The target is a KTSC domain-containing protein from an unclassified Mesorhizobium.

Target sequence: MPSTSIEKTKYDPTSRILSVWFVASGKRYDFEEVPPETYAALRSAFVKGRYFNDHIRNHFRYRQVPD

Starting nanobody, numbered sequentially rather than by an antibody scheme: QVQLVESGGGVVQPGRSLRLSCAASGSIDYIATMGWYRQAPGKQRELVASIDILDLSTNYADSVKGRFTISRDNSKNTMYLQMNSLKPEDTAVYYCYAKAFPSSRRSRGALYDYWGQGTQVTVSS

A model of the two together, with the target as the first chain:
Amino acid sequence: MPSTSIEKTKYDPTSRILSVWFVASGKRYDFEEVPPETYAALRSAFVKGRYFNDHIRNHFRYRQVPD
Amino acid sequence: QVQLVESGGGVVQPGRSLRLSCAASGSIDYIATMGWYRQAPGKQRELVASIDILDLSTNYADSVKGRFTISRDNSKNTMYLQMNSLKPEDTAVYYCYAKAFPSSRRSRGALYDYWGQGTQVTVSS
């Protein structure tokens, strides 16, 4: 799977929702039930798109947030 | 539950074009991937084209690269396969396909496969 370009992220530790804005689509997606340690690892990753593809993309349910 | 309904199949001469459509309904908010598979008689079902909903990246079988184009109309929850320069080897039943998360919170983030009923494409002189 090709590397994914991430514009920015936001994490709410109370709801455990990780919001990700993608460069290619210009869209925001909310990922559900993301543990805080997973967010911390994403933040620390050298290549964030690769970490996302390997550990987040197919591991947590997500939906597009309407504009 | 995701429901997928294909349309646009038919019989055409070699070198002609067809456009397949797939309308998605139901729990479509959690679709992760959409695409097309095909199955010719006596052969295994094979991936033709797919599109990732997050980053819009596409993947094509080598046999259709440059001839087929997958696209999506977000406003109508419809996916398309434009099939140009059709060859007899493209004759198959074409299935719309989606990977989606279930709407129920009981599922632990597993992706489920959903299939349409299929539409016949026949390319013959």

Every structure and binding outcome here is computed, and none has been measured.

The first variant is Y30D+I53W+P102E. The binder's Y30 lies against target R61, Y62 and R63, its I53 packs on target Y29 and hydrogen-bonds to it through the backbone, and its P102 makes a backbone hydrogen bond to target R61. If these replacements are made, the binder is predicted to bind worse than the starting design. No reliable bound structure emerges. Losing a ring, adding bulk and loosening a proline could each hurt, but their effects can't be separated.

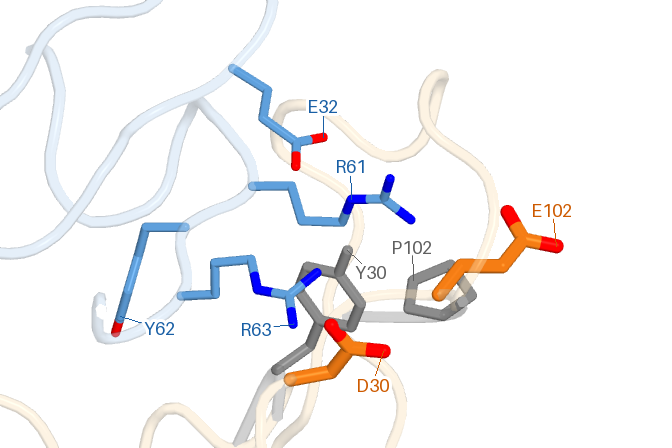
Y30D and P102E laid onto the earlier design's pose near target E32, R61, Y62 and R63, with old side chains gray, new ones orange and target residues blue. In every panel, a dashed line is a polar contact in that particular model; the description keeps to bonds found in a majority of the models.

Next is I28T+I53V+S104G. Binder I28 has no stable contact, I53 sits on target Y29, and S104 grazes target R61. Introducing the three increases predicted affinity, and this becomes the running best. T28 stays out of contact, V53 keeps both interactions with target Y29, and G104 gains a backbone hydrogen bond to R61. Elsewhere, binder D55 now packs on target T4, while Y30 leaves target Y62 and S103 loses its bond to R61. Glycine may let CDR3 settle more comfortably, though no single replacement can take the credit.

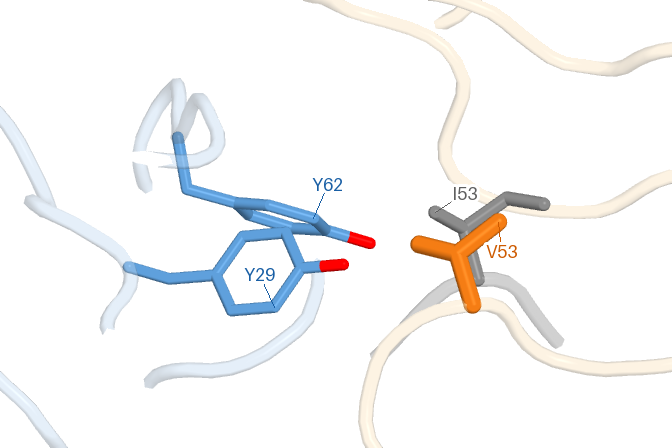
I53V beside target Y29 and Y62.

Consider Y30N+L56R+S103Y. Binder Y30 now packs on target R61 and R63 and hydrogen-bonds to R63, L56 rests on target S25, and S103 just brushes R61. The combination is expected to worsen binding greatly, and it yields no convincing pose. It removes two packing side chains and puts a large ring in place of a small serine, so there are several suspects.

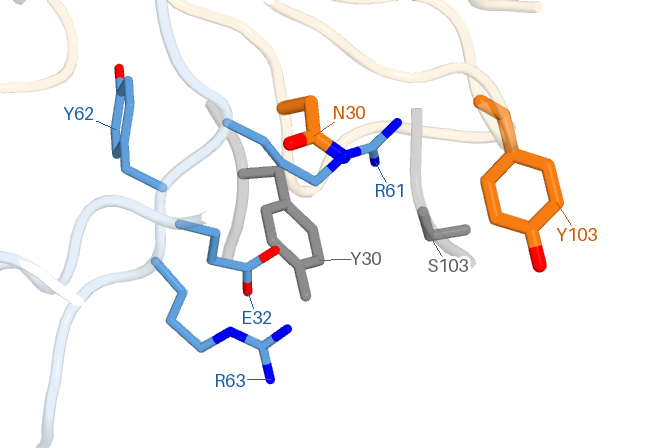
Y30N and S103Y near target E32, R61, Y62 and R63.

Y30M changes only the binder tyrosine lying against target R61 and R63. This variant's predicted binding is far weaker than that of the running best, with no dependable placement on the target. Methionine is hydrophobic, but a flexible chain probably can't stand in for a flat ring against arginines.

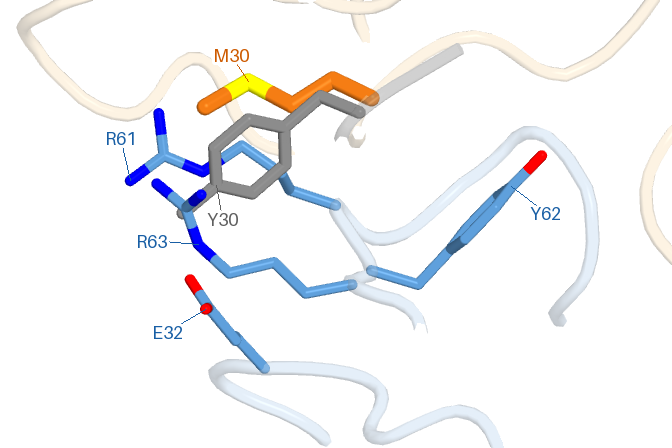
Y30M with target E32, R61, Y62 and R63.

Y30F+D52F+S103H alters that same tyrosine, the binder's D52, which forms a salt bridge with target R57, and S103 at the edge of target R61. The expected effect on affinity is strongly detrimental, and the complex is no longer modelled with confidence. F30 keeps a ring, so the lost salt bridge is a tempting explanation, but the missing hydroxyl or the new histidine could also be responsible.

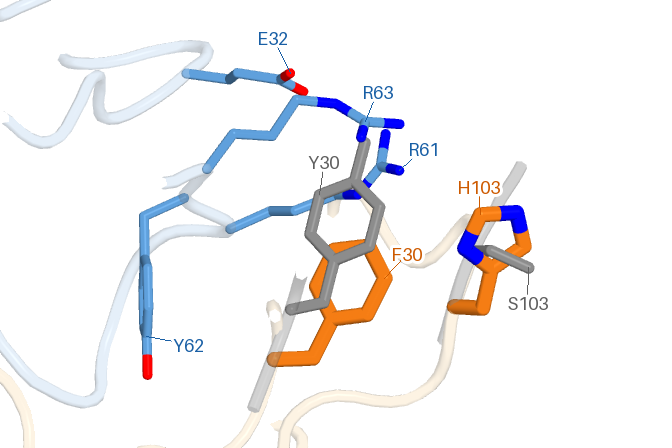
Y30F and S103H beside target E32, R61, Y62 and R63.

Y30G removes the binder side chain covering target R61 and R63 altogether. With it in place, predicted binding falls steeply and no clear binding mode remains. Glycine offers the arginines no surface to pack against, and it may also make CDR1 floppier.

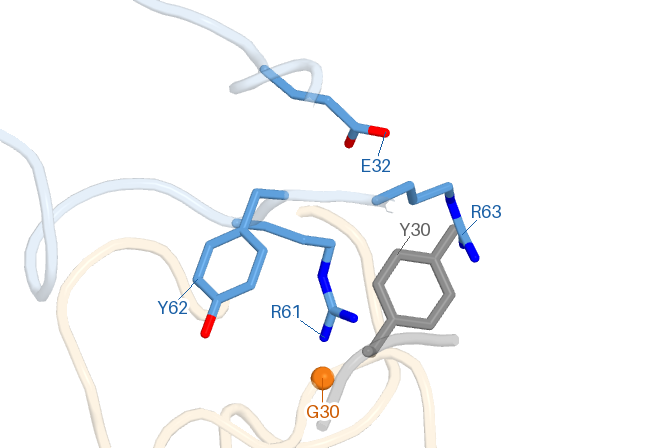
Y30G near target E32, R61, Y62 and R63.

L54E replaces a CDR2 leucine that nestles among target F22, Y29, F52, R57 and Y62 and makes a backbone hydrogen bond to target S25. If this replacement is made, the binder is predicted to bind far worse, without a trustworthy pose. The pocket is mostly aromatic, and stripping water from a carboxylate to bury it there likely costs more than pairing with R57 could repay.

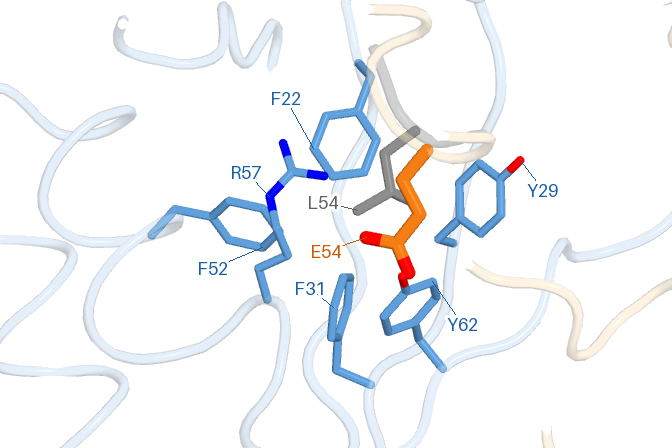
L54E laid onto the earlier design's pose among target F22, Y29, F31, F52, R57 and Y62.

L56H changes the binder leucine resting on target S25. Introducing it sharply decreases predicted affinity, and the model can't place the binder with any certainty. One small contact hardly explains such a drop, though a rigid, polar ring may fit this loop less well than leucine.

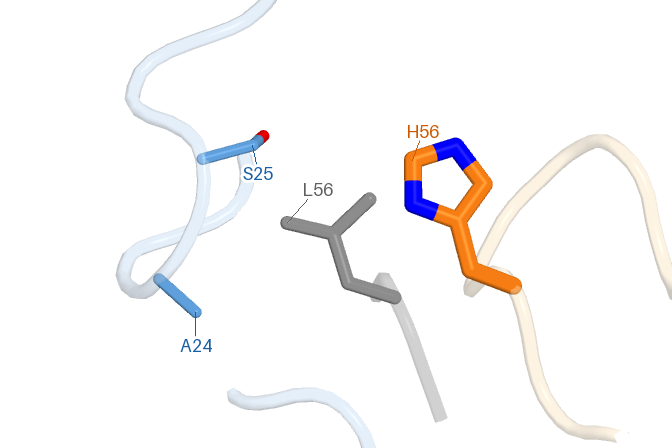
L56H next to target A24 and S25.

Consider T33S, at a CDR1 position with no lasting contact with the target. It is predicted to improve binding and joins the running best. S33 doesn't engage the target either, so the contacts don't explain the gain. Removing a methyl group might ease packing within the binder.

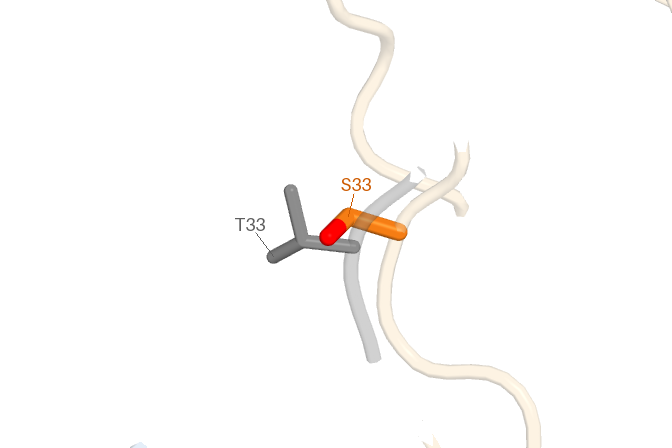
T33S, with no target residue close enough to be drawn.

In D29T+Y30D+L54W, the binder's D29 starts with a salt bridge to target R63 and a backbone-to-backbone hydrogen bond with target Q64. Y30 lies on target R61 and R63, and L54 fills the aromatic pocket. This variant's computed binding is much weaker than that of the running best, and no credible complex forms. Position 30 again loses its ring and tryptophan may overfill the pocket, but neither is isolated here.

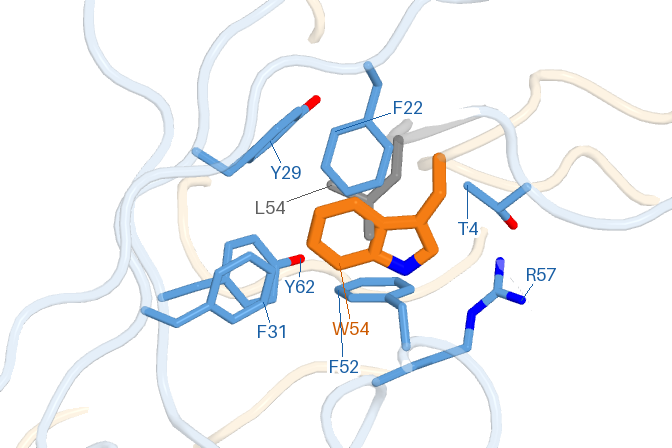
L54W among target T4, F22, Y29, F31, F52, R57 and Y62.

D29V+V53M+L56Y changes the binder's contacts with target R63 and Q64, target Y29 and target S25, respectively. The expected effect on affinity is severely detrimental, leaving the binder's position unresolved. Tyrosine at 56 is a plausible culprit given the histidine result, although the other two replacements may contribute.

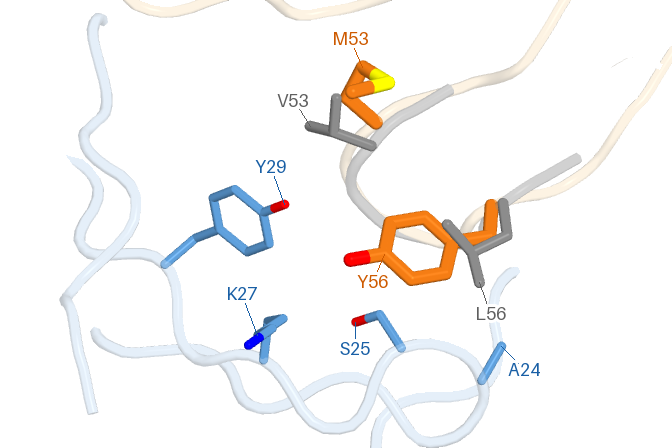
V53M and L56Y near target A24, S25, K27 and Y29.

D29S alone changes the binder aspartate that pairs with target R63 and bonds to the backbone of Q64. With it in place, predicted binding stays about level, and the running best keeps D29. Serine gives up the salt bridge, but retains the backbone bond and packs on Q64. The charge therefore seems dispensable, perhaps because the new packing compensates or because an exposed ion pair adds little.

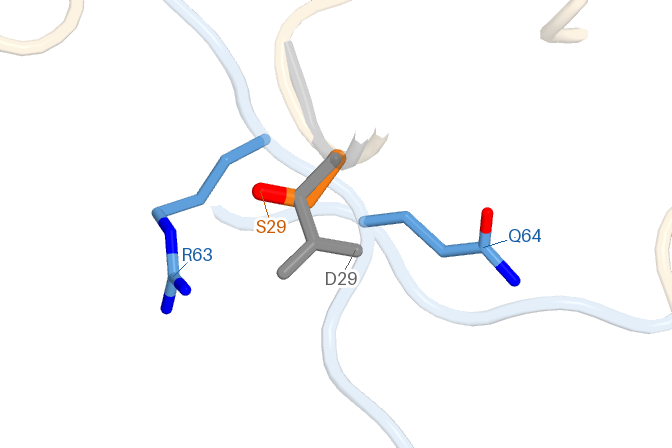
D29S with target R63 and Q64.

D55H replaces a binder aspartate that packs on and hydrogen-bonds to target T4 while forming a salt bridge with target R57. If it is made, the binder is expected to bind much worse, and no well-defined pose survives. Histidine is bulkier and lacks the negative charge, so it probably can't serve both partners. Unlike D29, this aspartate looks hard to spare.

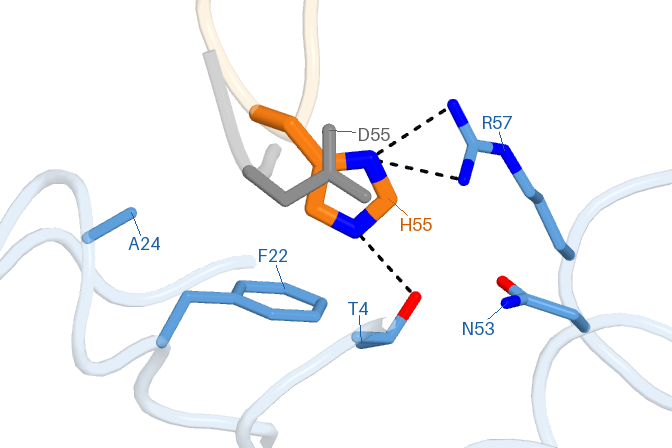
D55H near target T4, F22, A24, N53 and R57.

Y30G comes up again, now in a binder carrying T33S, where the tyrosine still packs on target R61 and R63. Introducing it greatly decreases predicted affinity, once more without a believable complex. The serine at 33 apparently does nothing to relieve the dependence on that ring.

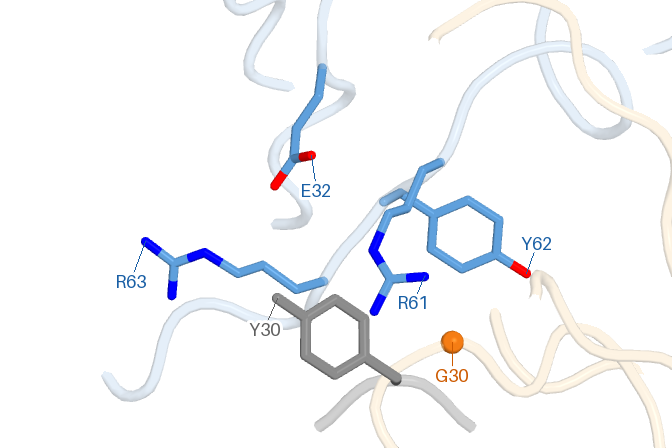
Y30G beside target E32, R61, Y62 and R63.

Consider L56T, a smaller side chain where the binder's leucine meets target S25. It is predicted to worsen binding greatly. T56 makes no persistent contact, and CDR1 shifts its grip. Binder D29 packs on target R63 but loses its backbone bond with Q64, Y30 gains a hydrogen bond to target E32 and packing on Y62, and A32 comes away from target Y62. Since both threonine and histidine fare poorly, leucine's shape and hydrophobicity may help seat the whole binder.

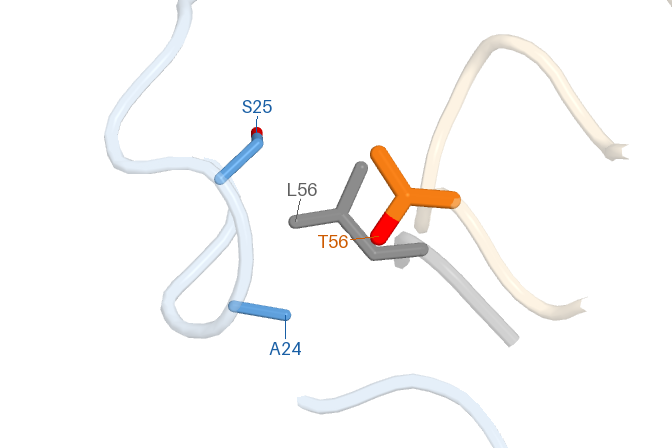
L56T next to target A24 and S25.

L111K changes a CDR3 leucine that touched target N58 in the starting design but has no consistent contact now. This variant's predicted binding is stronger than that of the running best, so it is carried forward. K111 only skims N58, while binder L56 gains packing on target A24. Lysine may suit a polar, exposed edge better than leucine, but these small contact changes are a thin explanation.

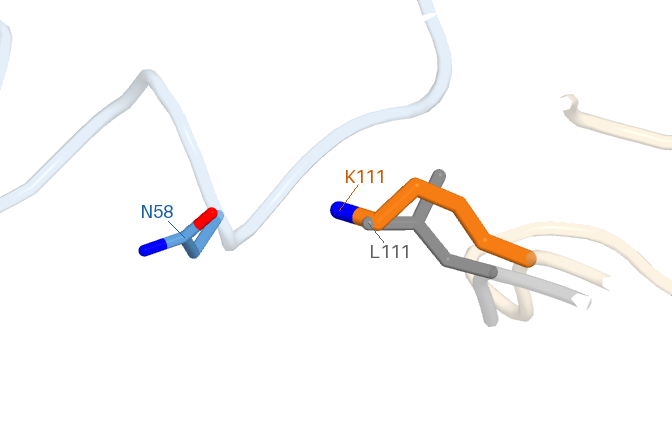
L111K beside target N58.

Y30W puts a larger ring where the binder's tyrosine packs on target R61 and R63. Essentially no effect on affinity is expected, and the running best keeps Y30. Tryptophan holds both arginines and also reaches target Y62. Set against methionine and glycine, this suggests that an aromatic face is what matters and that tyrosine's hydroxyl is not essential.

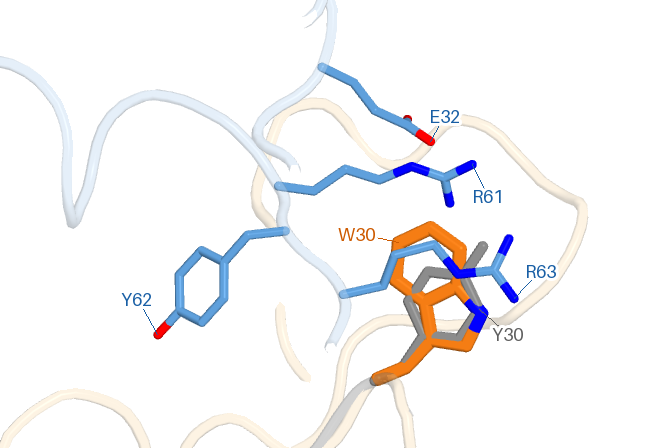
Y30W with target E32, R61, Y62 and R63.

R108T replaces a CDR3 arginine that packs on target E33 and forms a salt bridge with it. With threonine in place, computed binding stays roughly level, so R108 is retained. T108 makes no regular contact with the target. The ion pair is probably exposed enough that water competes well for both charges.

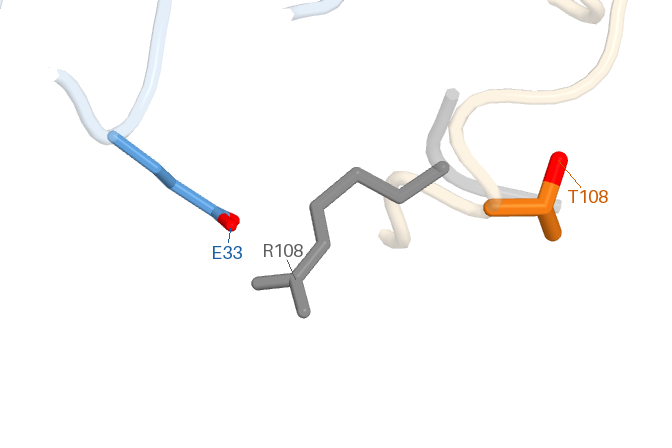
R108T near target E33.

L54Y puts a ring in place of the binder leucine surrounded by target F22, Y29, F52, R57 and Y62. If it is made, the binder is predicted to bind far worse, and the model finds no firm pose. An aromatic pocket need not welcome another aromatic. Together with the glutamate and tryptophan variants, this points to a snug site for a medium-sized nonpolar side chain.

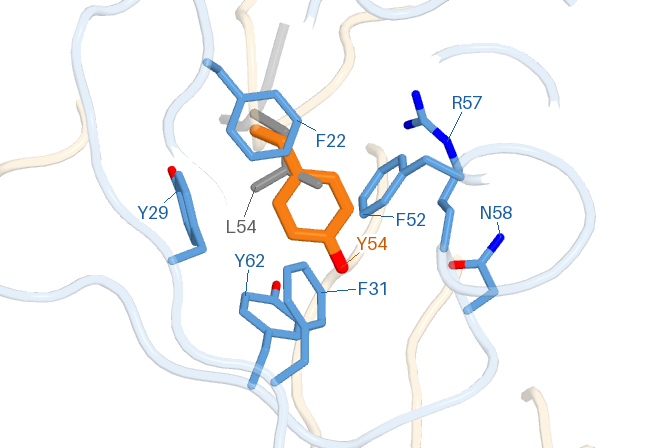
L54Y among target F22, Y29, F31, F52, R57, N58 and Y62.

The best design overall carries I28T+T33S+I53V+S104G+L111K. It is predicted to bind far better than the starting nanobody, and its interface is modelled with confidence.

Final sequence: QVQLVESGGGVVQPGRSLRLSCAASGSTDYIASMGWYRQAPGKQRELVASIDVLDLSTNYADSVKGRFTISRDNSKNTMYLQMNSLKPEDTAVYYCYAKAFPSGRRSRGAKYDYWGQGTQVTVSS

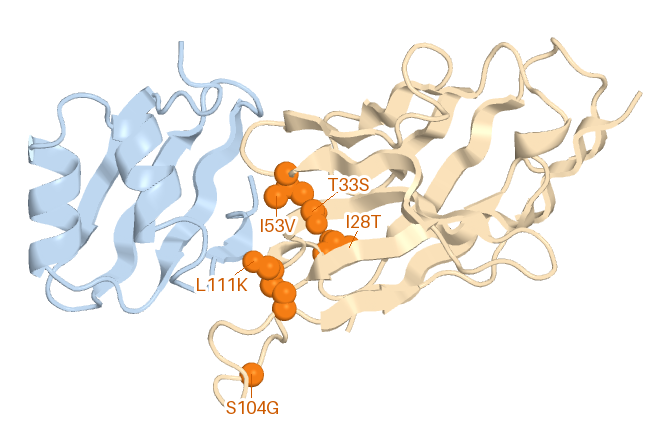
The whole final complex, with the target pale blue, the binder pale orange and the side chains that differ from the start as orange spheres.

For this target, the predictions favor a CDR2 that keeps L54 in the pocket formed by target F22, Y29, F52, R57 and Y62, D55 between target T4 and R57, and L56 against target A24 and S25. Binder D52 also pairs with R57, and V53 sits on target Y29, though neither is tested alone. In CDR1, position 30 wants an aromatic ring, tyrosine or tryptophan, against target R61 and R63. In CDR3, F101 packs on target R61 and Y62, and binder residues 102 to 104 hold R61 through backbone hydrogen bonds.

The predicted gains come from conservative or peripheral changes around that core, with serine at 33 and lysine at 111 each helping on its own. The salt bridges from binder D29 and R108 can each be given up at little modelled cost. What the predictions argue against is a non-aromatic residue at 30, charge or a large ring at 54, losing the carboxylate at 55, and a polar side chain in place of the leucine at 56.